# Substitutions in a minibinder against a bacterial ACT domain-containing protein

Target sequence: MSSTKEFRISLPNQPGQLVRVCEALSQRNVNIRTIAGIAGTNRLAMVTDQEDPTKEVLQKLGLSFEEVELLTVRLVDKPGTLAGFARKLADANINIESIYRLGVTADGVEVAFTVSDIDKAKPVLGL

Starting minibinder sequence: SSLFFSAGSFNMAMLEGILPGVENLMTPDERSRFRAALENRNKRELEAITSEALERIRRSDMDGSDRFIAVSILEAFLYFIRKQ

Predicted starting complex, target first:
């Protein structure tokens, strides 16, 4: 079961905090699909393959986190496709807050993202 | 995806999920060398390149919060690859 959440996790300014998270997730057979720093903050954006176990791990470790709905689309893997996707949202005044390329297959590129206005974004994208 | 990375409690899928975050922190030269090391399953070279990037970032004048997170990502990758 795939996660539909981006977890925005605050890491205490202490060594080894991300290692603690990764070890706990591994013990639950949870895989990280992607991670990235959130600029200007002590926060890490993380997408995993299992929502509830991820939340439970973060709660058990006593870490502050936010859950944000993650949208996914599959795009044709050709130049300009991602730019066209981004323009569609921009024309609708929807800000993309985060965006990830989760994988490439014969059927295209799986792209996951979060937006400023998800209720507006879904109709624009036919979701 | 590599049998070389499947030993121990940390699985290869976890390492692959961290890779985009690691590569994003690398210079174009570091990234090119890193990808070659991944193709060749060269653990020693992966460690060396990642350590190089980590030292560069530690010495940088980037924003302190950004540096902390970048260091955390690179240290996590090093920790787990060393356990393979």
């Amino acid at each position: 079961m795939s996660s539909t959440k981006e977890f925005r996790i605050s890491l205490p300014n202490q060594p080894g905090q991300l290692v603690r998270v990764c070890e706990a997730l591994s013990q639950r057979n949870v895989n990280i699909r992607t991670i990235a720093g959130i600029a200007g903050t002590n926060r890490l954006a993380m997408v995993t393959d299992q929502e509830d176990p991820t939340k439970e791990v973060l709660q058990k470790l006593g870490l502050s986190f936010e859950e944000v709905e993650l949208l996914t689309v599959r795009l044709v893997d050709k130049p300009g496709t991602l730019a066209g996707f981004a323009r569609k949202l921009a024309d609708a005044n929807i800000n993309i807050e985060s965006i990830y390329r989760l994988g490439v297959t014969a059927d295209g590129v799986e792209v996951a993202f979060t937006v400023s206005d998800i209720d507006k974004a879904k109709p624009v994208l036919g979701l | 995806s590599s049998l070389f990375f499947s030993a121990g409690s940390f699985n290869m899928a976890m390492l692959e999920g961290i890779l985009p975050g690691v590569e994003n922190l690398m210079t174009p030269d570091e990234r090119s060398r890193f990808r070659a090391a991944l193709e060749n399953r060269n653990k020693r070279e992966l460690e060396a390149i990642t350590s190089e990037a980590l030292e560069r970032i530690r010495r940088s004048d980037m924003d302190g919060s950004d540096r902390f997170i970048a260091v955390s990502i690179l240290e996590a990758f090093l920790y787990f690859i060393r356990k393979q």

The target is an ACT domain-containing protein from the bacterial candidate phyla. The site spans a helical face (L18, V19, C22, E23, S26), strand residues including I35, R43 and L44, and loops around L11–N13, N29–I32 and I38–N42. The 84-residue binder approaches it mainly through helices 1 and 4.

All structures and binding changes are computational predictions, unconfirmed by measurement. Substitutions are in the binder, and each mutant is compared with the baseline, the best design up to that point.

## A13S

A13S, in helix 1, is predicted to be neutral. Serine rests against target N31 as alanine does, and its hydroxyl finds no hydrogen-bond partner on the target. The starting design remains the baseline.

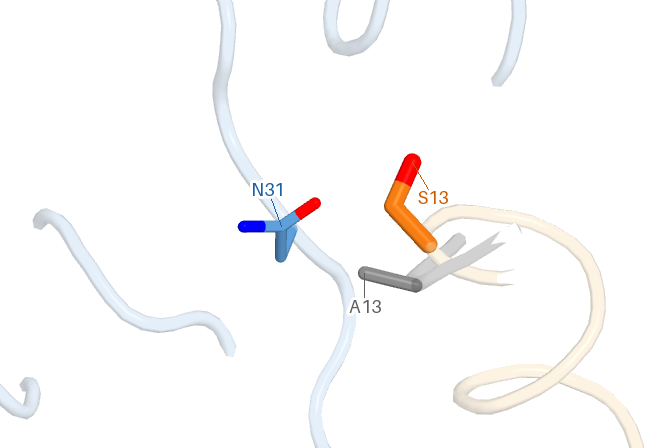
A13S beside target N31, with the old side chain gray, the new one orange and target residues blue. These views use one predicted model apiece and draw its polar contacts as dashes; the text counts only contacts that most of the models share.

## I69Y

The helix 4 mutant I69Y ranks worse. Isoleucine packs against target L11, N42 and R43. Tyrosine keeps these neighbors, reaches L44 and hydrogen-bonds to the backbone of L11 and N42, while binder S65 loses target T41. The added contacts do not explain the decline, although the larger ring may be awkward to accommodate.

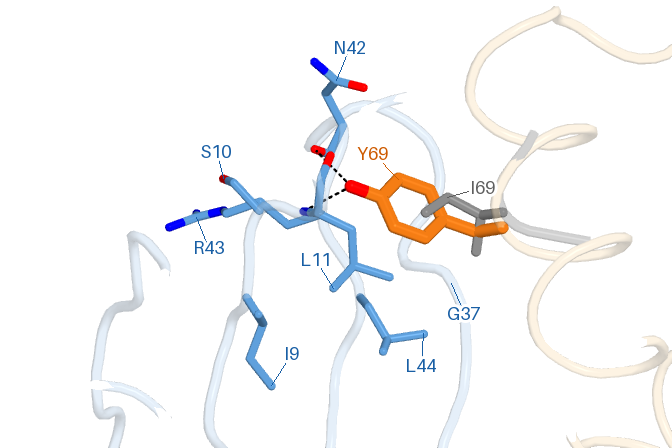
I69Y among target L11, N42, R43 and L44.

## D66Y and F80W

With D66Y and F80W together in helix 4, predicted affinity falls sharply. Y66 lies against target G37 and A39 but lacks aspartate's hydrogen bond to the G40 backbone. W80 gives up phenylalanine's packing on target V19, C22 and E23, and the salt bridge from binder K83 to E23 disappears. Either enlargement could be responsible.

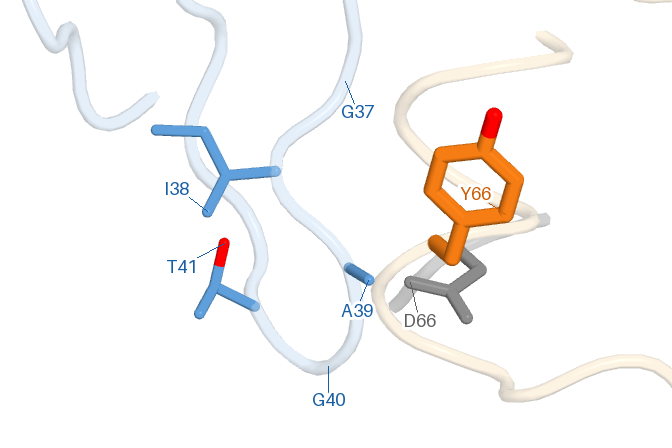
D66Y beside target residues G37 to T41.

## G17I and P20L

G17I with P20L, both in helix 1, is predicted to be strongly deleterious. Originally, G17 grazes target I32–I35 and P20 grazes T34. The mutant has no reliable modelled pose, so crowding against this strand and a change in helix shape are only possible explanations.

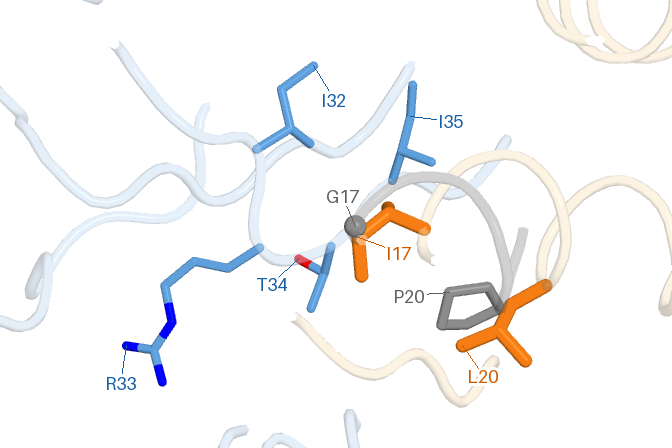
G17I and P20L near target I32, R33, T34 and I35.

## S9G

S9G, in the loop before helix 1, leaves predicted affinity essentially unchanged. The backbone hydrogen bond between S9 and target S26 is lost, and glycine makes no lasting contact. That bond appears dispensable.

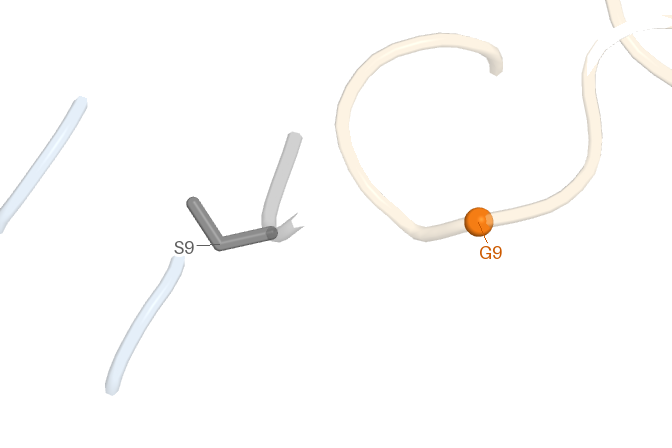
S9G, with the old binder overlaid on the new pose and no target residue near enough to draw.

## D66T and F80L

The combination of D66T and F80L ranks level with the baseline. Threonine loses the packing on target A39 but preserves the hydrogen bond to the G40 backbone, suggesting that this bond matters more than the charge. L80 only brushes target C22, and binder K83 loses its salt bridge, with no evident net cost.

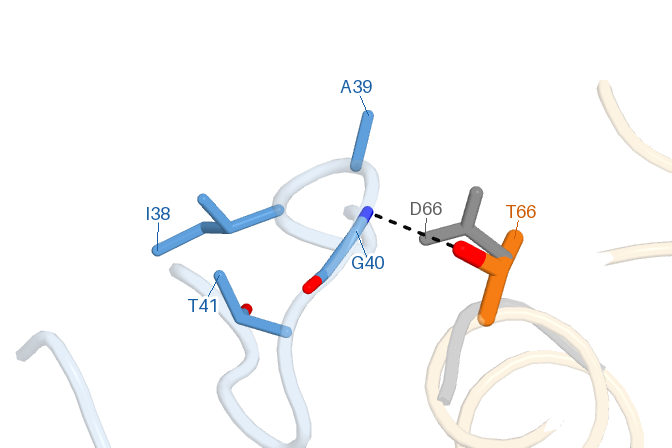
D66T beside target I38, A39, G40 and T41.

## Y79K

Predicted affinity falls with Y79K in helix 4. Tyrosine packs on target V19 and E23 and hydrogen-bonds to E23. Lysine retains only V19, forming no salt bridge despite its complementary charge, and binder F80 also loses both residues. The rigid ring and its hydroxyl probably fit this helical face better than a flexible cation.

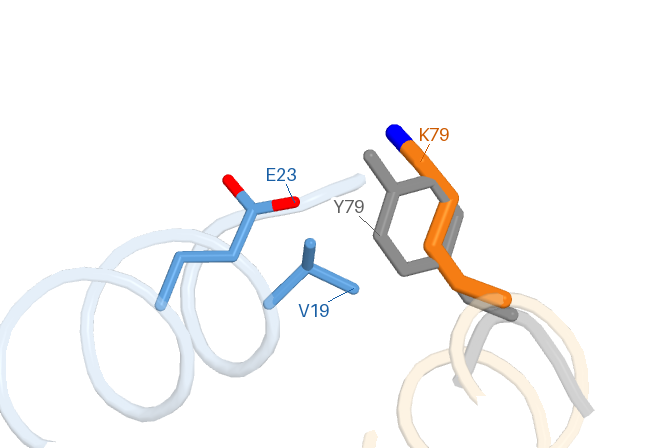
Y79K beside target V19 and E23.

## A13K and S65N

A13K in helix 1 and S65N in helix 4 are jointly predicted to be beneficial, and this mutant becomes the baseline. K13 packs on target N31, as alanine does. N65 extends serine's contact with target T41 to N42, while the hydrogen bond from binder S9 is lost. The longer side chains may cover these loops better, but neither can be credited individually.

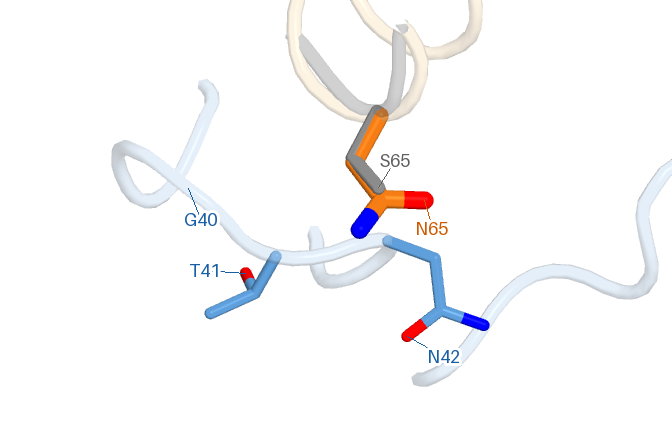
S65N beside target G40, T41 and N42.

## N65D

N65D is predicted to be neutral, so N65 stays. The similarly shaped aspartate keeps the packing on target T41 and N42, suggesting that this position tolerates a negative charge.

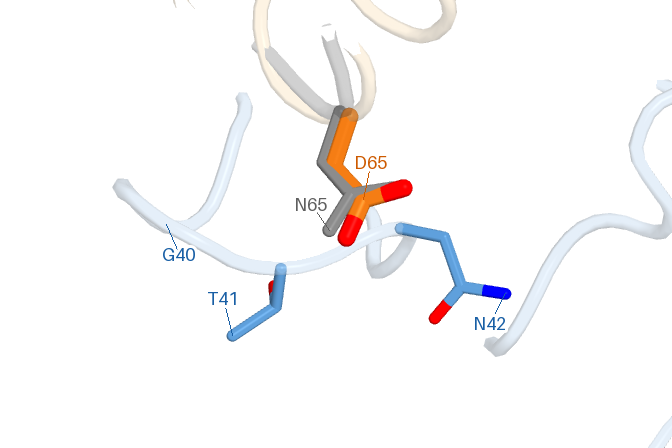
N65D next to target G40, T41 and N42.

## D66L

D66L ranks far worse. Leucine loses both the packing on target A39 and the hydrogen bond to the G40 backbone, retaining only a marginal contact with T41. This single substitution supports the inference that the loop needs a polar partner here, which a hydrocarbon side chain of similar size cannot provide.

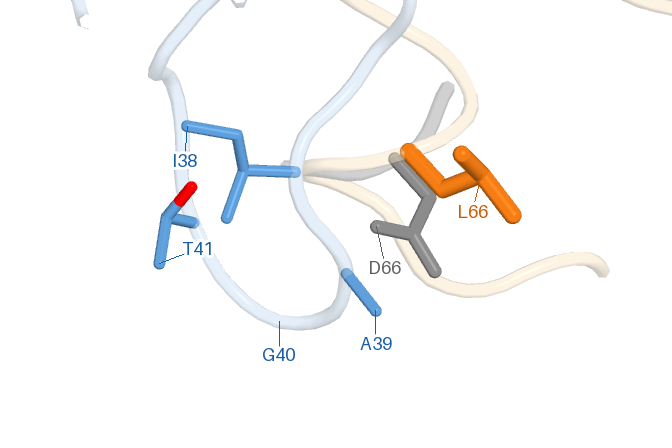
D66L beside target I38, A39, G40 and T41.

## D66A and F68I

Combining D66A with F68I in helix 4 lowers predicted affinity. Alanine cannot maintain the bond to target G40 and merely skims T41. The F68 ring spans target L11, P12 and N13, whereas isoleucine reaches only N13. Binder I69 gains target L44, evidently without compensating. Because position 66 also changes, the cost of losing the ring is uncertain.

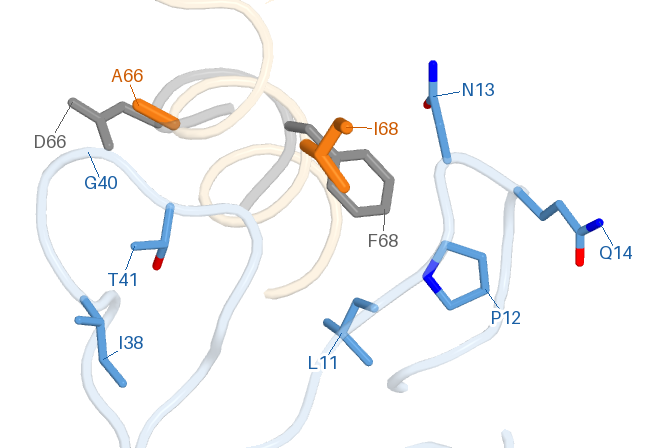
F68I and D66A with target L11 to Q14, I38, G40 and T41.

## I69E and F80L

The mutant carrying I69E and F80L ranks far worse, and its pose cannot be modelled with confidence. In the baseline, I69 packs on target L11, N42 and R43, and F80 on C22 and E23. F80L is tolerated alongside D66T, which points tentatively to I69E. Placing a carboxylate against nonpolar L11 could be costly even with R43 nearby.

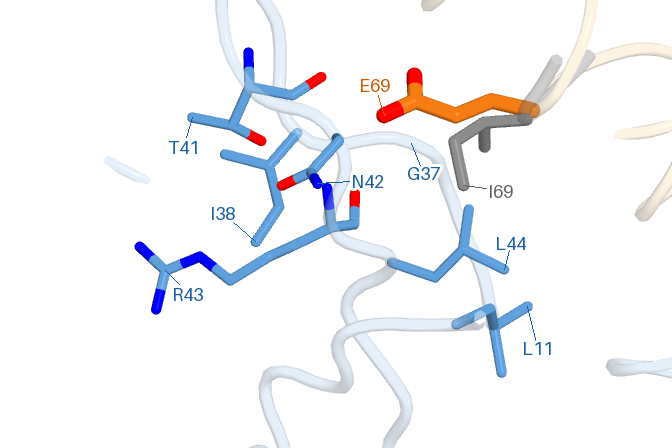
I69E among target L11, N42, R43 and L44.

## F10Q

Predicted affinity rises with F10Q in helix 1, which joins A13K and S65N in the baseline. Glutamine keeps phenylalanine's packing on target S26 and adds a hydrogen bond to N31, so an amide seems better matched to this polar patch. Binder N65 also trades its contact with target N42 for a hydrogen bond to the G40 backbone, which may contribute.

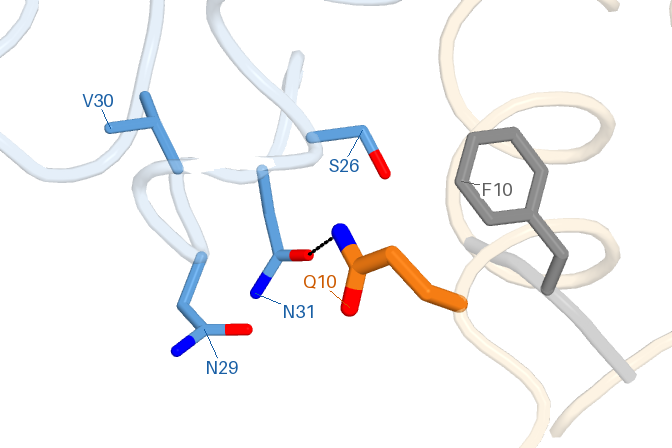
F10Q beside target S26, N29, V30 and N31.

## Q10N and N65Q

Q10N paired with N65Q makes no appreciable difference to the ranking and is not retained. The shorter N10 loses the bond to target N31 and only grazes S26 and N29. Q65 stays on target T41 without bonding to G40. The contacts do not explain this tolerance, which cautions against treating either bond as essential.

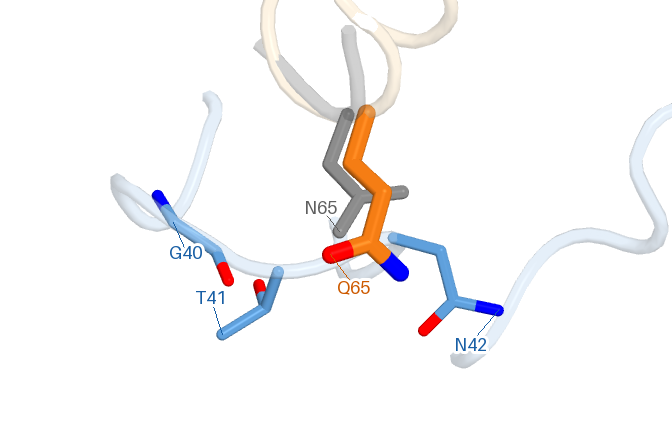
N65Q beside target G40, T41 and N42.

## Q10F and P20G

Q10F together with P20G causes a large fall in predicted affinity. The restored phenylalanine loses glutamine's contacts with target S26 and N31, and G20 loses proline's light touch on R33 and T34. Reversing F10Q plausibly explains part of the fall. Its size suggests that exchanging rigid proline for flexible glycine adds a further cost.

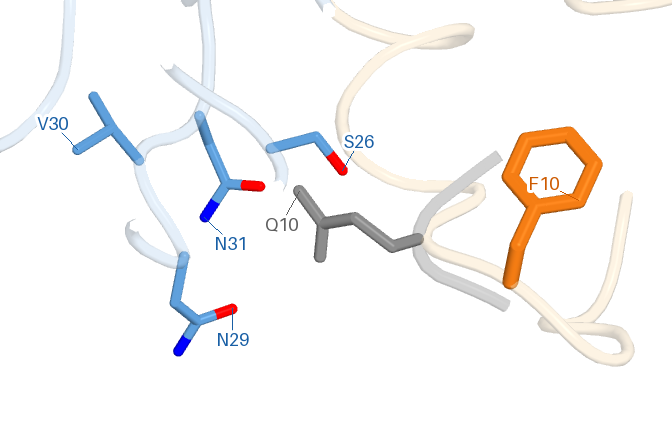
Q10F beside target S26, N29, V30 and N31.

## I18Q

I18Q, in helix 1, is predicted to be deleterious. Isoleucine packs against target I35, which glutamine hardly reaches. Binder I73 also loses target L44, and binder N65 loses its bond to G40. A polar amide probably suits this hydrophobic strand surface poorly.

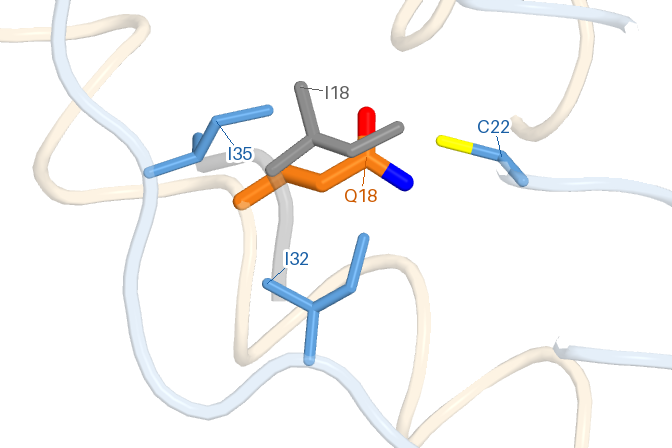
I18Q near target C22, I32 and I35.

## N65D with Q10 present

N65D is again neutral in predicted affinity, and the baseline stands. Aspartate gives up the hydrogen bond to the target G40 backbone but packs on both T41 and N42. The two arrangements appear about equally acceptable.

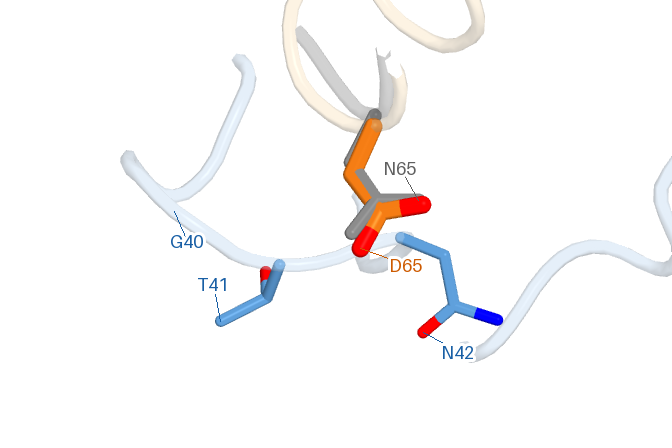
N65D alongside target G40, T41 and N42.

## Final design

The best design carries F10Q, A13K and S65N. It ranks far better than the starting design, and its interface is predicted with confidence.

Final sequence: SSLFFSAGSQNMKMLEGILPGVENLMTPDERSRFRAALENRNKRELEAITSEALERIRRSDMDGNDRFIAVSILEAFLYFIRKQ

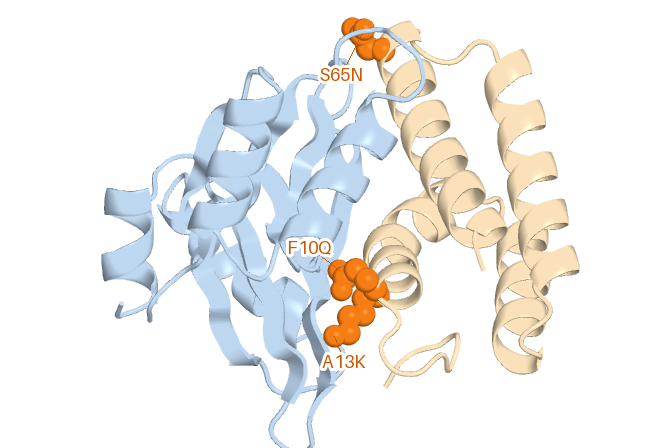
The final complex, with the target pale blue, the binder pale orange and the side chains that differ from the start as orange spheres.

## What the target favors

The predictions favor a hydrophobic center with polar partners at the loops. Binder I18 against target I35, and binder I69 against target L11, N42 and R43, appear to need compact aliphatic side chains. Binder M14, S72, I73 and A76 complete the surface around target L18, C22, I32 and L44, although none is varied here.

The clearest polar preference is at binder position 66, where aspartate, or threonine in a double mutant, hydrogen-bonds to the target G40 backbone. Every mutant with tyrosine, leucine or alanine there ranks lower. Glutamine is favored over phenylalanine at binder position 10, facing target S26 and N31. Binder K13 and N65 are beneficial as a pair, and position 65 also accepts aspartate or, alongside Q10N, glutamine.

Tyrosine is preferred to lysine at binder position 79, against target V19 and E23. Binder F68 is worth keeping over target L11–N13, on weaker evidence, while position 80 can accept leucine and position 9 glycine.

The predictions argue against removing the hydrogen bond at binder position 66, placing glutamine at 18, or enlarging 69 to tyrosine. Glutamate at 69, tryptophan at 80 and replacement of G17 or P20 also warrant caution, though each appears only in double mutants.